Mutations in an antibody Fv against a KOW domain protein

The binder covers a surface made mostly of beta strands on a KOW domain-containing protein from Noviherbaspirillum. This surface offers aromatic and aliphatic side chains, backbone groups available for hydrogen bonding, and a few charged residues. All structures and effects described here are computed predictions, not measurements.

Target sequence: MSKIRVGDTVAFRRDVAGKCASGEVAKYRGVVTGIAGEWLFIEETGGKTKVMPIVQMTRVGPNGALLELV

Starting Fv: VH: EVQLVQSGAEVKKPGSSVKVSCKASGGTFSKYQYSWVRQAPGQGLEWMGGIILIIDIINYAQKFQGRVTITADESTSTAYMELSSLRSEDTAVYYCARGFSPGDAIGIWGQGTLVTVSS VL: NFMLTQPHSVSESPGKTVTISCTRSSGDIGSIYVYWYQQRPGSAPTTVIYRNNKRPSGVPDRFSGSIDSSSNSASLTISGLKTEDEADYYCQSQEDFSFILVFGGGTKLTVL

Modelled complex:
Amino acid sequence: MSKIRVGDTVAFRRDVAGKCASGEVAKYRGVVTGIAGEWLFIEETGGKTKVMPIVQMTRVGPNGALLELV
Amino acid sequence: EVQLVQSGAEVKKPGSSVKVSCKASGGTFSKYQYSWVRQAPGQGLEWMGGIILIIDIINYAQKFQGRVTITADESTSTAYMELSSLRSEDTAVYYCARGFSPGDAIGIWGQGTLVTVSS
Amino acid sequence: NFMLTQPHSVSESPGKTVTISCTRSSGDIGSIYVYWYQQRPGSAPTTVIYRNNKRPSGVPDRFSGSIDSSSNSASLTISGLKTEDEADYYCQSQEDFSFILVFGGGTKLTVL
Repeated sequence: MSKIRVGDTVAFRRDVAGKCASGEVAKYRGVVTGIAGEWLFIEETGGKTKVMPIVQMTRVGPNGALLELV
Repeated sequence: EVQLVQSGAEVKKPGSSVKVSCKASGGTFSKYQYSWVRQAPGQGLEWMGGIILIIDIINYAQKFQGRVTITADESTSTAYMELSSLRSEDTAVYYCARGFSPGDAIGIWGQGTLVTVSS
Repeated sequence: NFMLTQPHSVSESPGKTVTISCTRSSGDIGSIYVYWYQQRPGSAPTTVIYRNNKRPSGVPDRFSGSIDSSSNSASLTISGLKTEDEADYYCQSQEDFSFILVFGGGTKLTVL
């Protein structure tokens, strides 16, 4: 969590996605454009920005693997 | 085409307060981050504080502890900065700024408001 | 928690290339984006680089930004230098995980 940086690609943590009924949560990806307090600003492919709690997110590595899982 | 238009220059006495307005035209006001930055004569840029409306965060630089208040009025698309207990060293140009996107803190700058504090 | 250190002044001739450094004193320069502002005398700042290396609309492509992890610094590079580039330049970043912005001290660019 403390290692998430601007420019990182992020996804929901595996334990968060596993508790959701929707498979779309497990597929969610976006790029961190800003960080403020406990919040991430995440820019999606279409240019829209979502704001997510840092504690729900983890980094995605260059190979698409989730990094720093809890 | 977003513009930030600030209120006009002010002359104040020591110990008083000043409230500077920053009206955003164009775009959705509440999606963005707004910062207040000042510049004393011959000096650099100094961040005073800012507001992130979408997540309801307001924060201030420690130097302005207890003296600065930042607010926003969504109905008029206007951000405000109020600085109290003015001193001569508060003489400066005060800028508002907005991010280019929701994740950017600063991108677009207002024209500045000169505040002169003299006895 | 950290300072951004810029050279006080730099100078270079028209047509040449100048680089202005911005060194972060602690933490990692790459953890948060760096922004660059140009301020001509008597005018408000304008953004010339955002998110380390992106140019806003209307900023010439002779302006570029970069990050160097090994020196923990950001750089603004202006190629094909013109007399209108004579201005003060500020870098800006943010504390990690907090809404507290940090400005560099500014660099006066003189075009000889």

The prefixes H: and L: mark the binder's heavy and light chains, and residues without a prefix belong to the target. Numbering runs sequentially along each chain and follows no antibody scheme. Each candidate is made from, and compared with, the template, meaning the best design so far.

What does H:p.Ile55Glu, in CDR-H2, do to the complex?

Result: It is predicted to destabilize it. H:Ile55 rests against the target's Trp39, Phe41 and Val51, whereas the glutamate candidate cannot be placed reliably. A carboxylate is probably a poor match for this hydrophobic patch, where it would shed water without finding a partner charge.

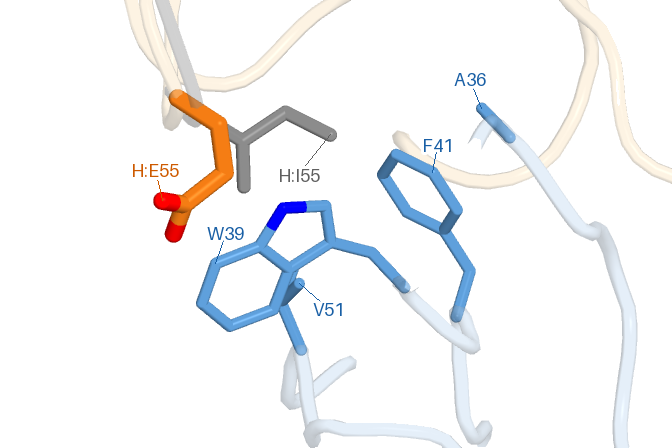
H:p.Ile55Glu, with the old side chain gray, the new one orange, and target Ala36, Trp39, Phe41 and Val51 blue. Throughout, dashed lines are the polar contacts of just the one model drawn; the text counts only contacts that most of the models share.

How does H:p.Gln33Tyr, in CDR-H1, fare together with L:p.Ile32Leu, in CDR-L1?

Result: The pair is disfavored by the calculation. In the template, H:Gln33 grazes Phe41 and L:Ile32 packs against Ile35. The candidate has no dependable binding geometry, so the effect of the added ring cannot be separated from that of the altered branching.

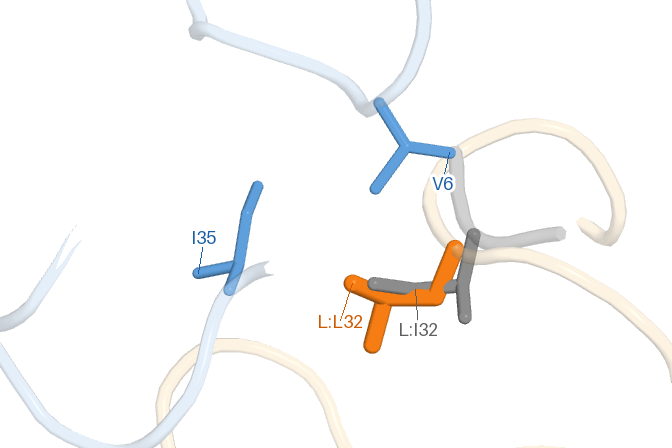
L:p.Ile32Leu beside target Val6 and Ile35.

What follows from L:p.Gly30Tyr, in CDR-L1?

Result: Predicted binding is about the same, and the template stays. The glycine's backbone hydrogen bond to Arg5 gives way to light tyrosine contacts with Arg5 and Val6, which may roughly offset the loss.

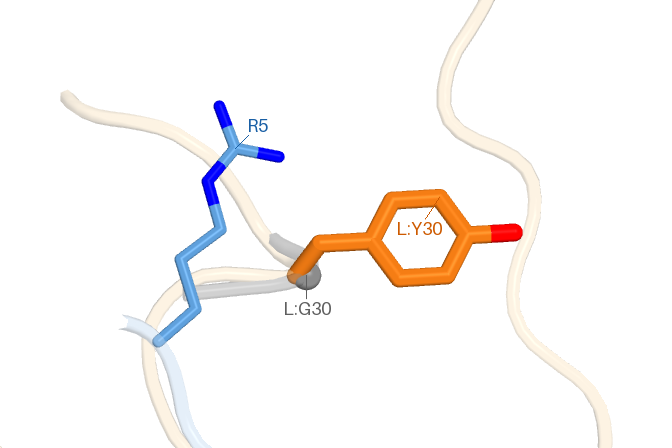
L:p.Gly30Tyr beside target Arg5.

How does L:p.Ser98Lys, in CDR-L3, affect binding?

Result: It is predicted to improve binding and is carried into the template. The serine brushes Ile35 and Gly37, and the lysine brushes only Gly37. No salt bridge appears, and the contacts do not explain the gain.

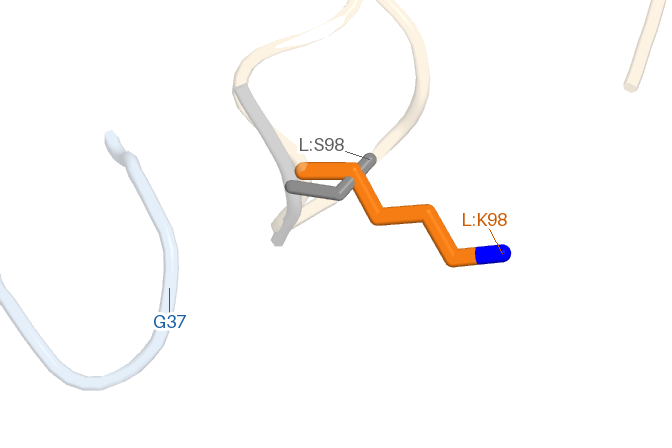
L:p.Ser98Lys near target Gly37.

What is the effect of H:p.Ile52Phe, in CDR-H2?

Result: The mutation is predicted to weaken binding greatly. H:Ile52 only just reaches Ala36 and Phe41, and with phenylalanine the placement of the Fv becomes uncertain. Perhaps the ring does not fit, since sparse contact need not mean spare room.

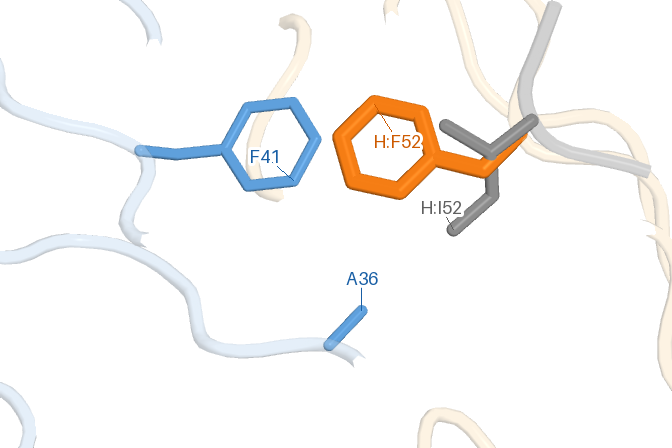
H:p.Ile52Phe laid onto the earlier design's pose, with target Ala36 and Phe41.

What happens when H:p.Gly103Thr, in CDR-H3, accompanies L:p.Ser31Asn, in CDR-L1?

Result: The calculation strongly disfavors the pair. Where the glycine skims Thr33, Gly34 and Phe41, the threonine hydrogen-bonds to Thr33 and Gly34 and packs against Thr33 and Phe41. L:Asn31 keeps the serine's backbone bond to Val6. Elsewhere, however, packing is lost between H:Pro102 and Phe41, L:Arg51 and Thr33, and L:Phe97 and Lys3. The threonine may gain its contacts by displacing its neighbors, though neither mutation is tested alone.

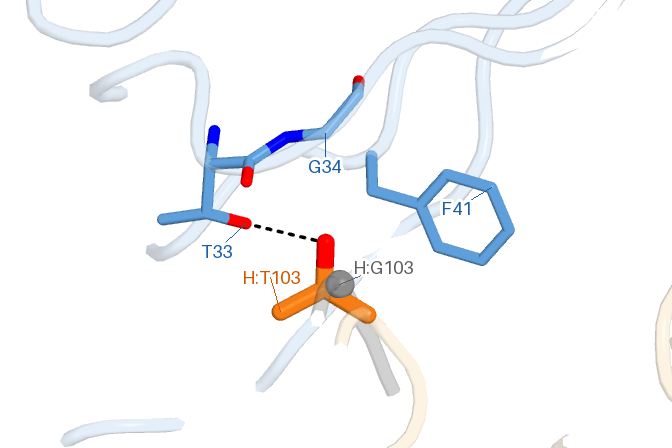
H:p.Gly103Thr with target Thr33, Gly34 and Phe41.

How does L:p.Phe99Asn, in CDR-L3, compare with the template?

Result: It is predicted to destabilize the complex severely. Both side chains make only marginal contact with Ala36, yet H:Ile55, on the other chain, loses its packing against Phe41. This suggests that the phenylalanine supports the shape of the binding site in a way a small polar residue cannot.

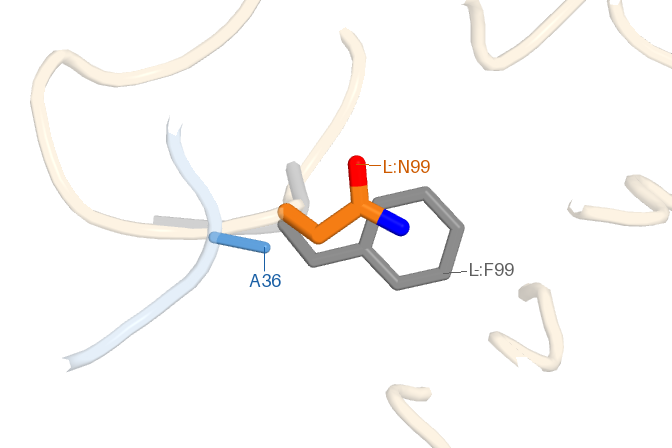
L:p.Phe99Asn near target Ala36.

What comes of combining L:p.Ile32Phe with the CDR-L2 mutation L:p.Arg51Tyr?

Result: Together they are predicted to impair binding greatly. In the template, L:Ile32 lies against Ile35, while L:Arg51 lies against Thr33 and forms a salt bridge with Glu43. Tyrosine cannot supply that charge, and phenylalanine may crowd its site. With no trustworthy model of this complex, either or both could be responsible.

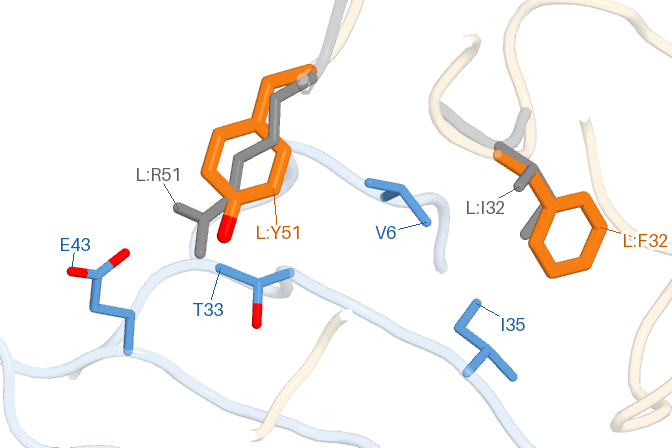
L:p.Ile32Phe and L:p.Arg51Tyr with target Val6, Thr33, Ile35 and Glu43.

How does the complex respond to H:p.Pro102Phe, in CDR-H3?

Result: A large destabilization is predicted. The proline nestles against Phe41 and Thr49, and the candidate finds no convincing bound arrangement. Proline is compact and restricts the backbone, so a bulky aromatic replacement could disturb both the fit and the shape of the loop.

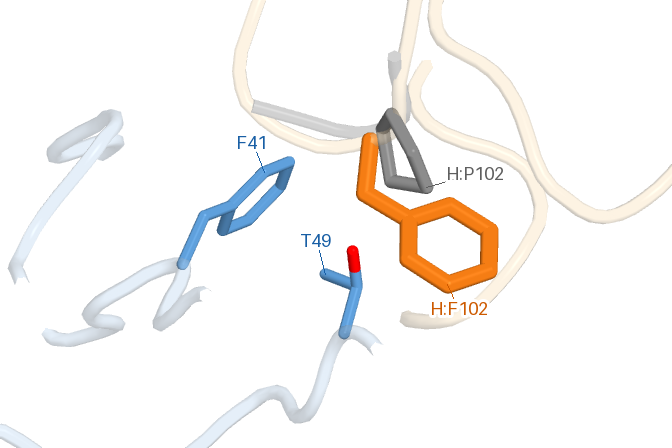
H:p.Pro102Phe beside target Phe41 and Thr49.

What does L:p.Ile32Gln do to binding?

Result: It is predicted to strengthen binding and joins the template. Packing against Ile35 is replaced by a hydrogen bond to that residue's backbone. L:Tyr33 also gains a hydrogen bond to the Val32 backbone, while L:Ser31 loses its backbone bond to Val6. A slender amide seems to suit this site, where a hydrophobic target residue also offers a polar main chain.

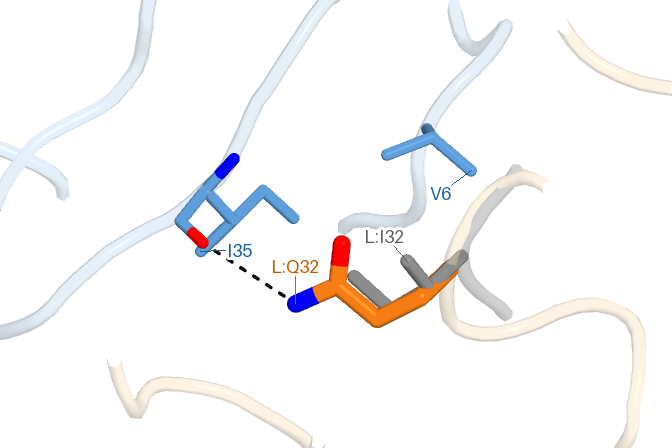
L:p.Ile32Gln beside target Val6 and Ile35.

Where does a candidate with H:p.Ile54Leu, in CDR-H2, and L:p.Ser31Ala stand?

Result: The calculation has no clear preference, and neither mutation is kept. The leucine retains the isoleucine's packing against Val51 but not Phe41, while H:Ile55 gains contact with Val51, possibly in compensation. L:Ala31 touches Arg5 and Val6 as lightly as the serine does.

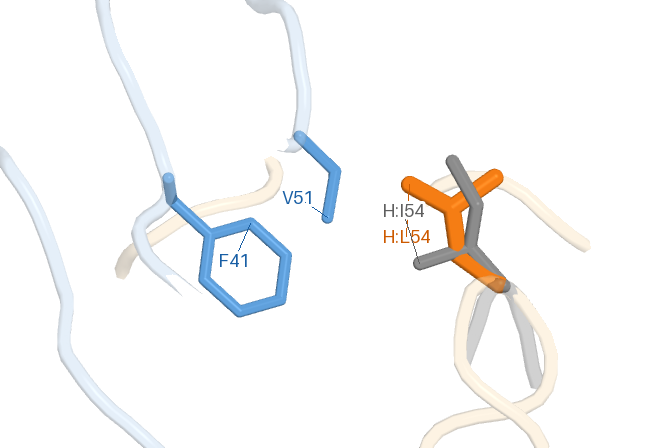
H:p.Ile54Leu with target Phe41 and Val51.

How do H:p.Ile54Val and H:p.Ile57Met, both in CDR-H2, fare together?

Result: They are predicted to stabilize the complex, and both enter the template. The smaller valine still packs against Phe41 and Val51, and the methionine settles onto Ala36, which H:Ile57 hardly reaches. Methionine's longer, flexible chain plausibly closes a gap, but the credit belongs to the pair.

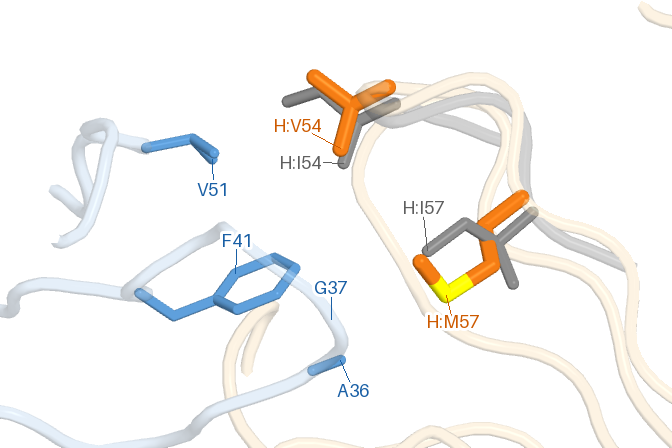
H:p.Ile54Val and H:p.Ile57Met with target Ala36, Gly37, Phe41 and Val51.

What is the joint effect of L:p.Tyr33Arg, in CDR-L1, and L:p.Phe97Met, in CDR-L3?

Result: Binding is predicted to weaken sharply. The arginine keeps the tyrosine's contact with Val6, but loses its packing against Thr33 and its hydrogen bond to the Gly7 backbone. The methionine keeps the Ile35 contact and the backbone bond to Gly37, but no longer packs against the target's helical Ile54. The bond from L:Gln32 to Ile35 and the packing of H:Val54 against Val51 also disappear, so the cost may come from a wider shift in the interface.

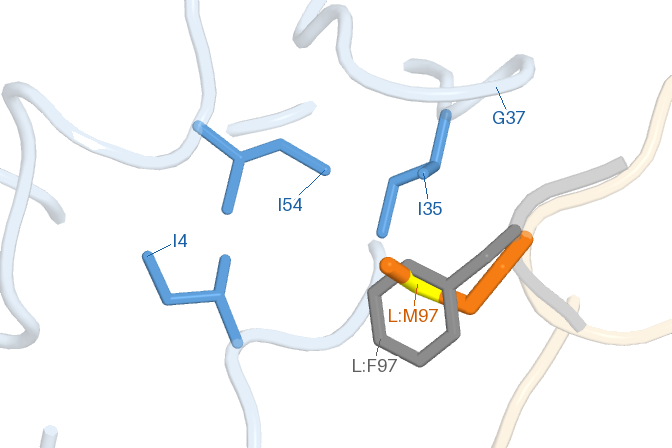
L:p.Phe97Met with target Ile4, Ile35, Gly37 and Ile54.

What happens with L:p.Gln32Tyr?

Result: This candidate is heavily disfavored by the calculation. The tyrosine packs against Ile35 without making the glutamine's hydrogen bond, and H:Val54 loses its packing against Val51. Together with the earlier mutations here, this suggests that reaching the backbone is worth more than added bulk.

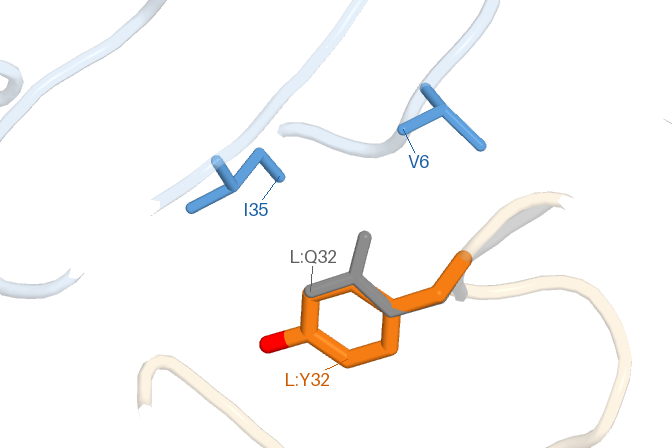
L:p.Gln32Tyr beside target Val6 and Ile35.

How does L:p.Ser31Gly affect the complex?

Result: Predicted stability is essentially unchanged, and the serine stays. Both residues make glancing contact with Arg5 and Val6, and the glycine also grazes Ile35. The serine side chain appears to contribute little in this template.

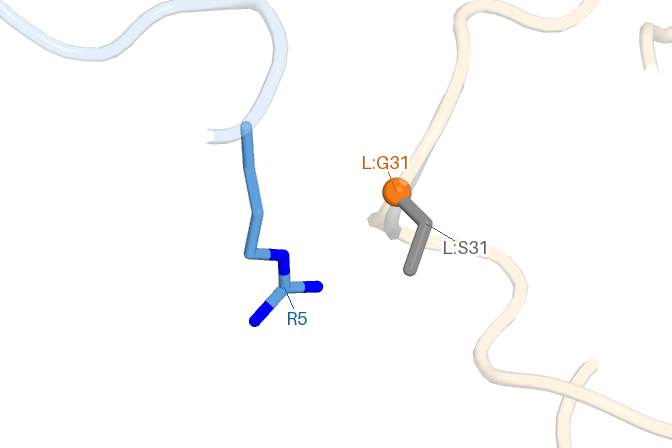
L:p.Ser31Gly near target Arg5.

What follows from L:p.Tyr33Ala?

Result: The mutation is predicted to leave binding much as it is, and is not adopted. The alanine still meets Val6 but gives up the packing against Thr33 and the bond to Gly7. Meanwhile, L:Ser31 regains its backbone bond to Val6 and L:Asp96 forms a salt bridge with Lys3, which may make up for the missing ring.

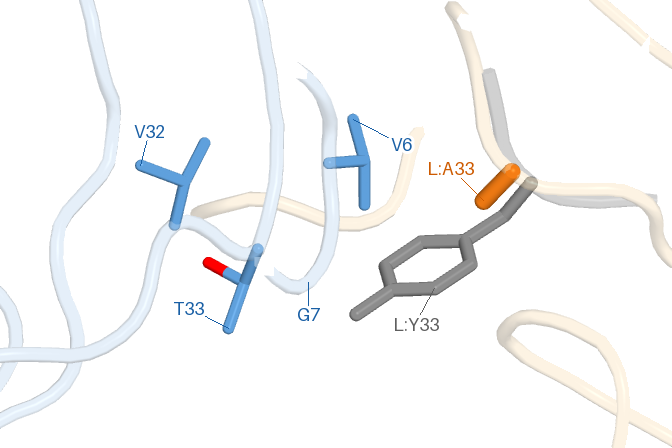
L:p.Tyr33Ala with target Val6, Gly7, Val32 and Thr33.

How does H:p.Val54Ile combined with H:p.Pro102Val compare with the template?

Result: The combination is predicted to impair binding. The restored isoleucine still packs against Phe41 and Val51, the new valine keeps the proline's contacts with Phe41 and Thr49, and H:Ile52 gains packing against Phe41. These contacts do not account for the decline. Losing proline's rigidity is one possibility, but the two mutations are not separated.

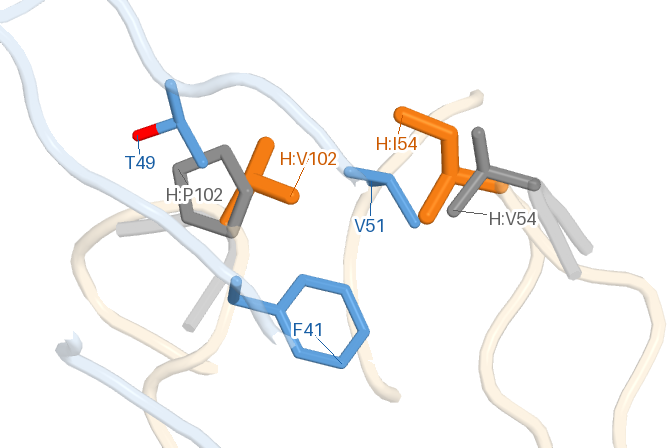
H:p.Pro102Val and H:p.Val54Ile with target Phe41, Thr49 and Val51.

What is the effect of L:p.Phe97Gln?

Result: The calculation rates it about level with the template, which is retained. Glutamine loses the ring's packing against target Ile35 and Ile54 but preserves the backbone bond to Gly37, so the main chain may matter most here. Since L:Tyr33 and L:Phe97 can each lose their ring at little predicted cost, their earlier joint result may reflect the particular replacements or the loss of both rings at once.

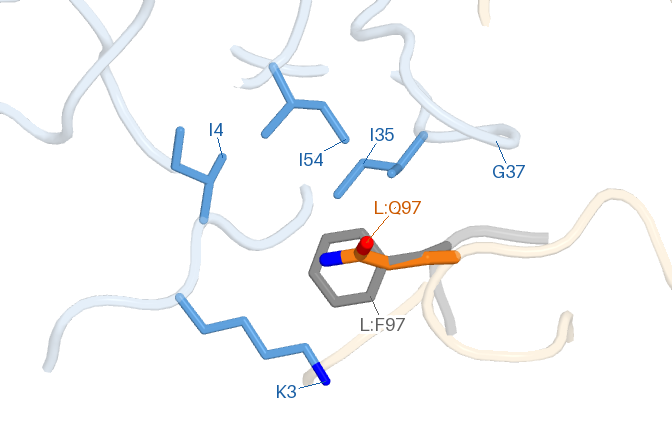
L:p.Phe97Gln with target Lys3, Ile4, Ile35, Gly37 and Ile54.

The best design overall carries L:p.Ser98Lys, L:p.Ile32Gln, H:p.Ile54Val and H:p.Ile57Met. It is predicted to bind far better than the starting Fv, and its interface is modelled with confidence.

Final Fv: VH: EVQLVQSGAEVKKPGSSVKVSCKASGGTFSKYQYSWVRQAPGQGLEWMGGIILVIDMINYAQKFQGRVTITADESTSTAYMELSSLRSEDTAVYYCARGFSPGDAIGIWGQGTLVTVSS VL: NFMLTQPHSVSESPGKTVTISCTRSSGDIGSQYVYWYQQRPGSAPTTVIYRNNKRPSGVPDRFSGSIDSSSNSASLTISGLKTEDEADYYCQSQEDFKFILVFGGGTKLTVL

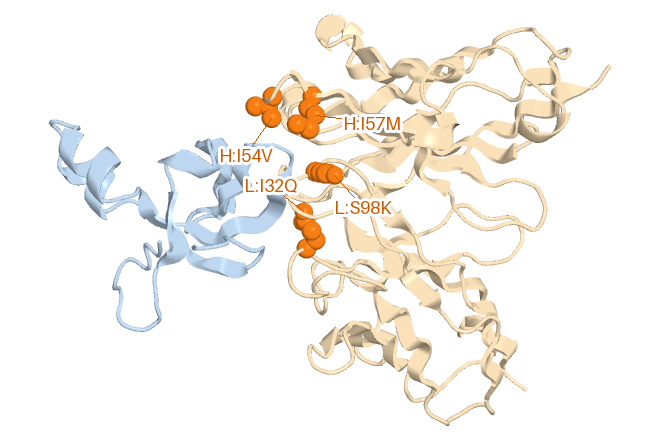
The whole final complex, with the target pale blue, the binder pale orange, and side chains that differ from the start as orange spheres.

On the heavy chain, the predictions favor nonaromatic hydrophobic residues over the target's nonpolar patch: H:Val54 on Phe41 and Val51, H:Ile55 on Trp39, H:Met57 on Ala36, and the compact H:Pro102 on Phe41 and Thr49.

On the light chain, they favor hydrogen bonds to the target backbone, most clearly from L:Gln32 to Ile35. The favored design also bonds L:Gln94 to the Ile35 backbone and the L:Phe97 main chain to Gly37, and pairs L:Asp28 with Arg5 and L:Arg51 with Glu43, although these links are not tested in isolation. L:Lys98 and L:Phe99 are preferred despite little direct contact, while L:Gly30, L:Ser31, L:Tyr33 and L:Phe97 each tolerate at least one replacement.

The predictions argue against a negative charge at H:Ile55, aromatic bulk at H:Ile52, H:Pro102 or L:Gln32, and a small polar residue at L:Phe99. They also suggest judging a new contact by what happens across the whole interface, since a local gain can come with losses on both chains.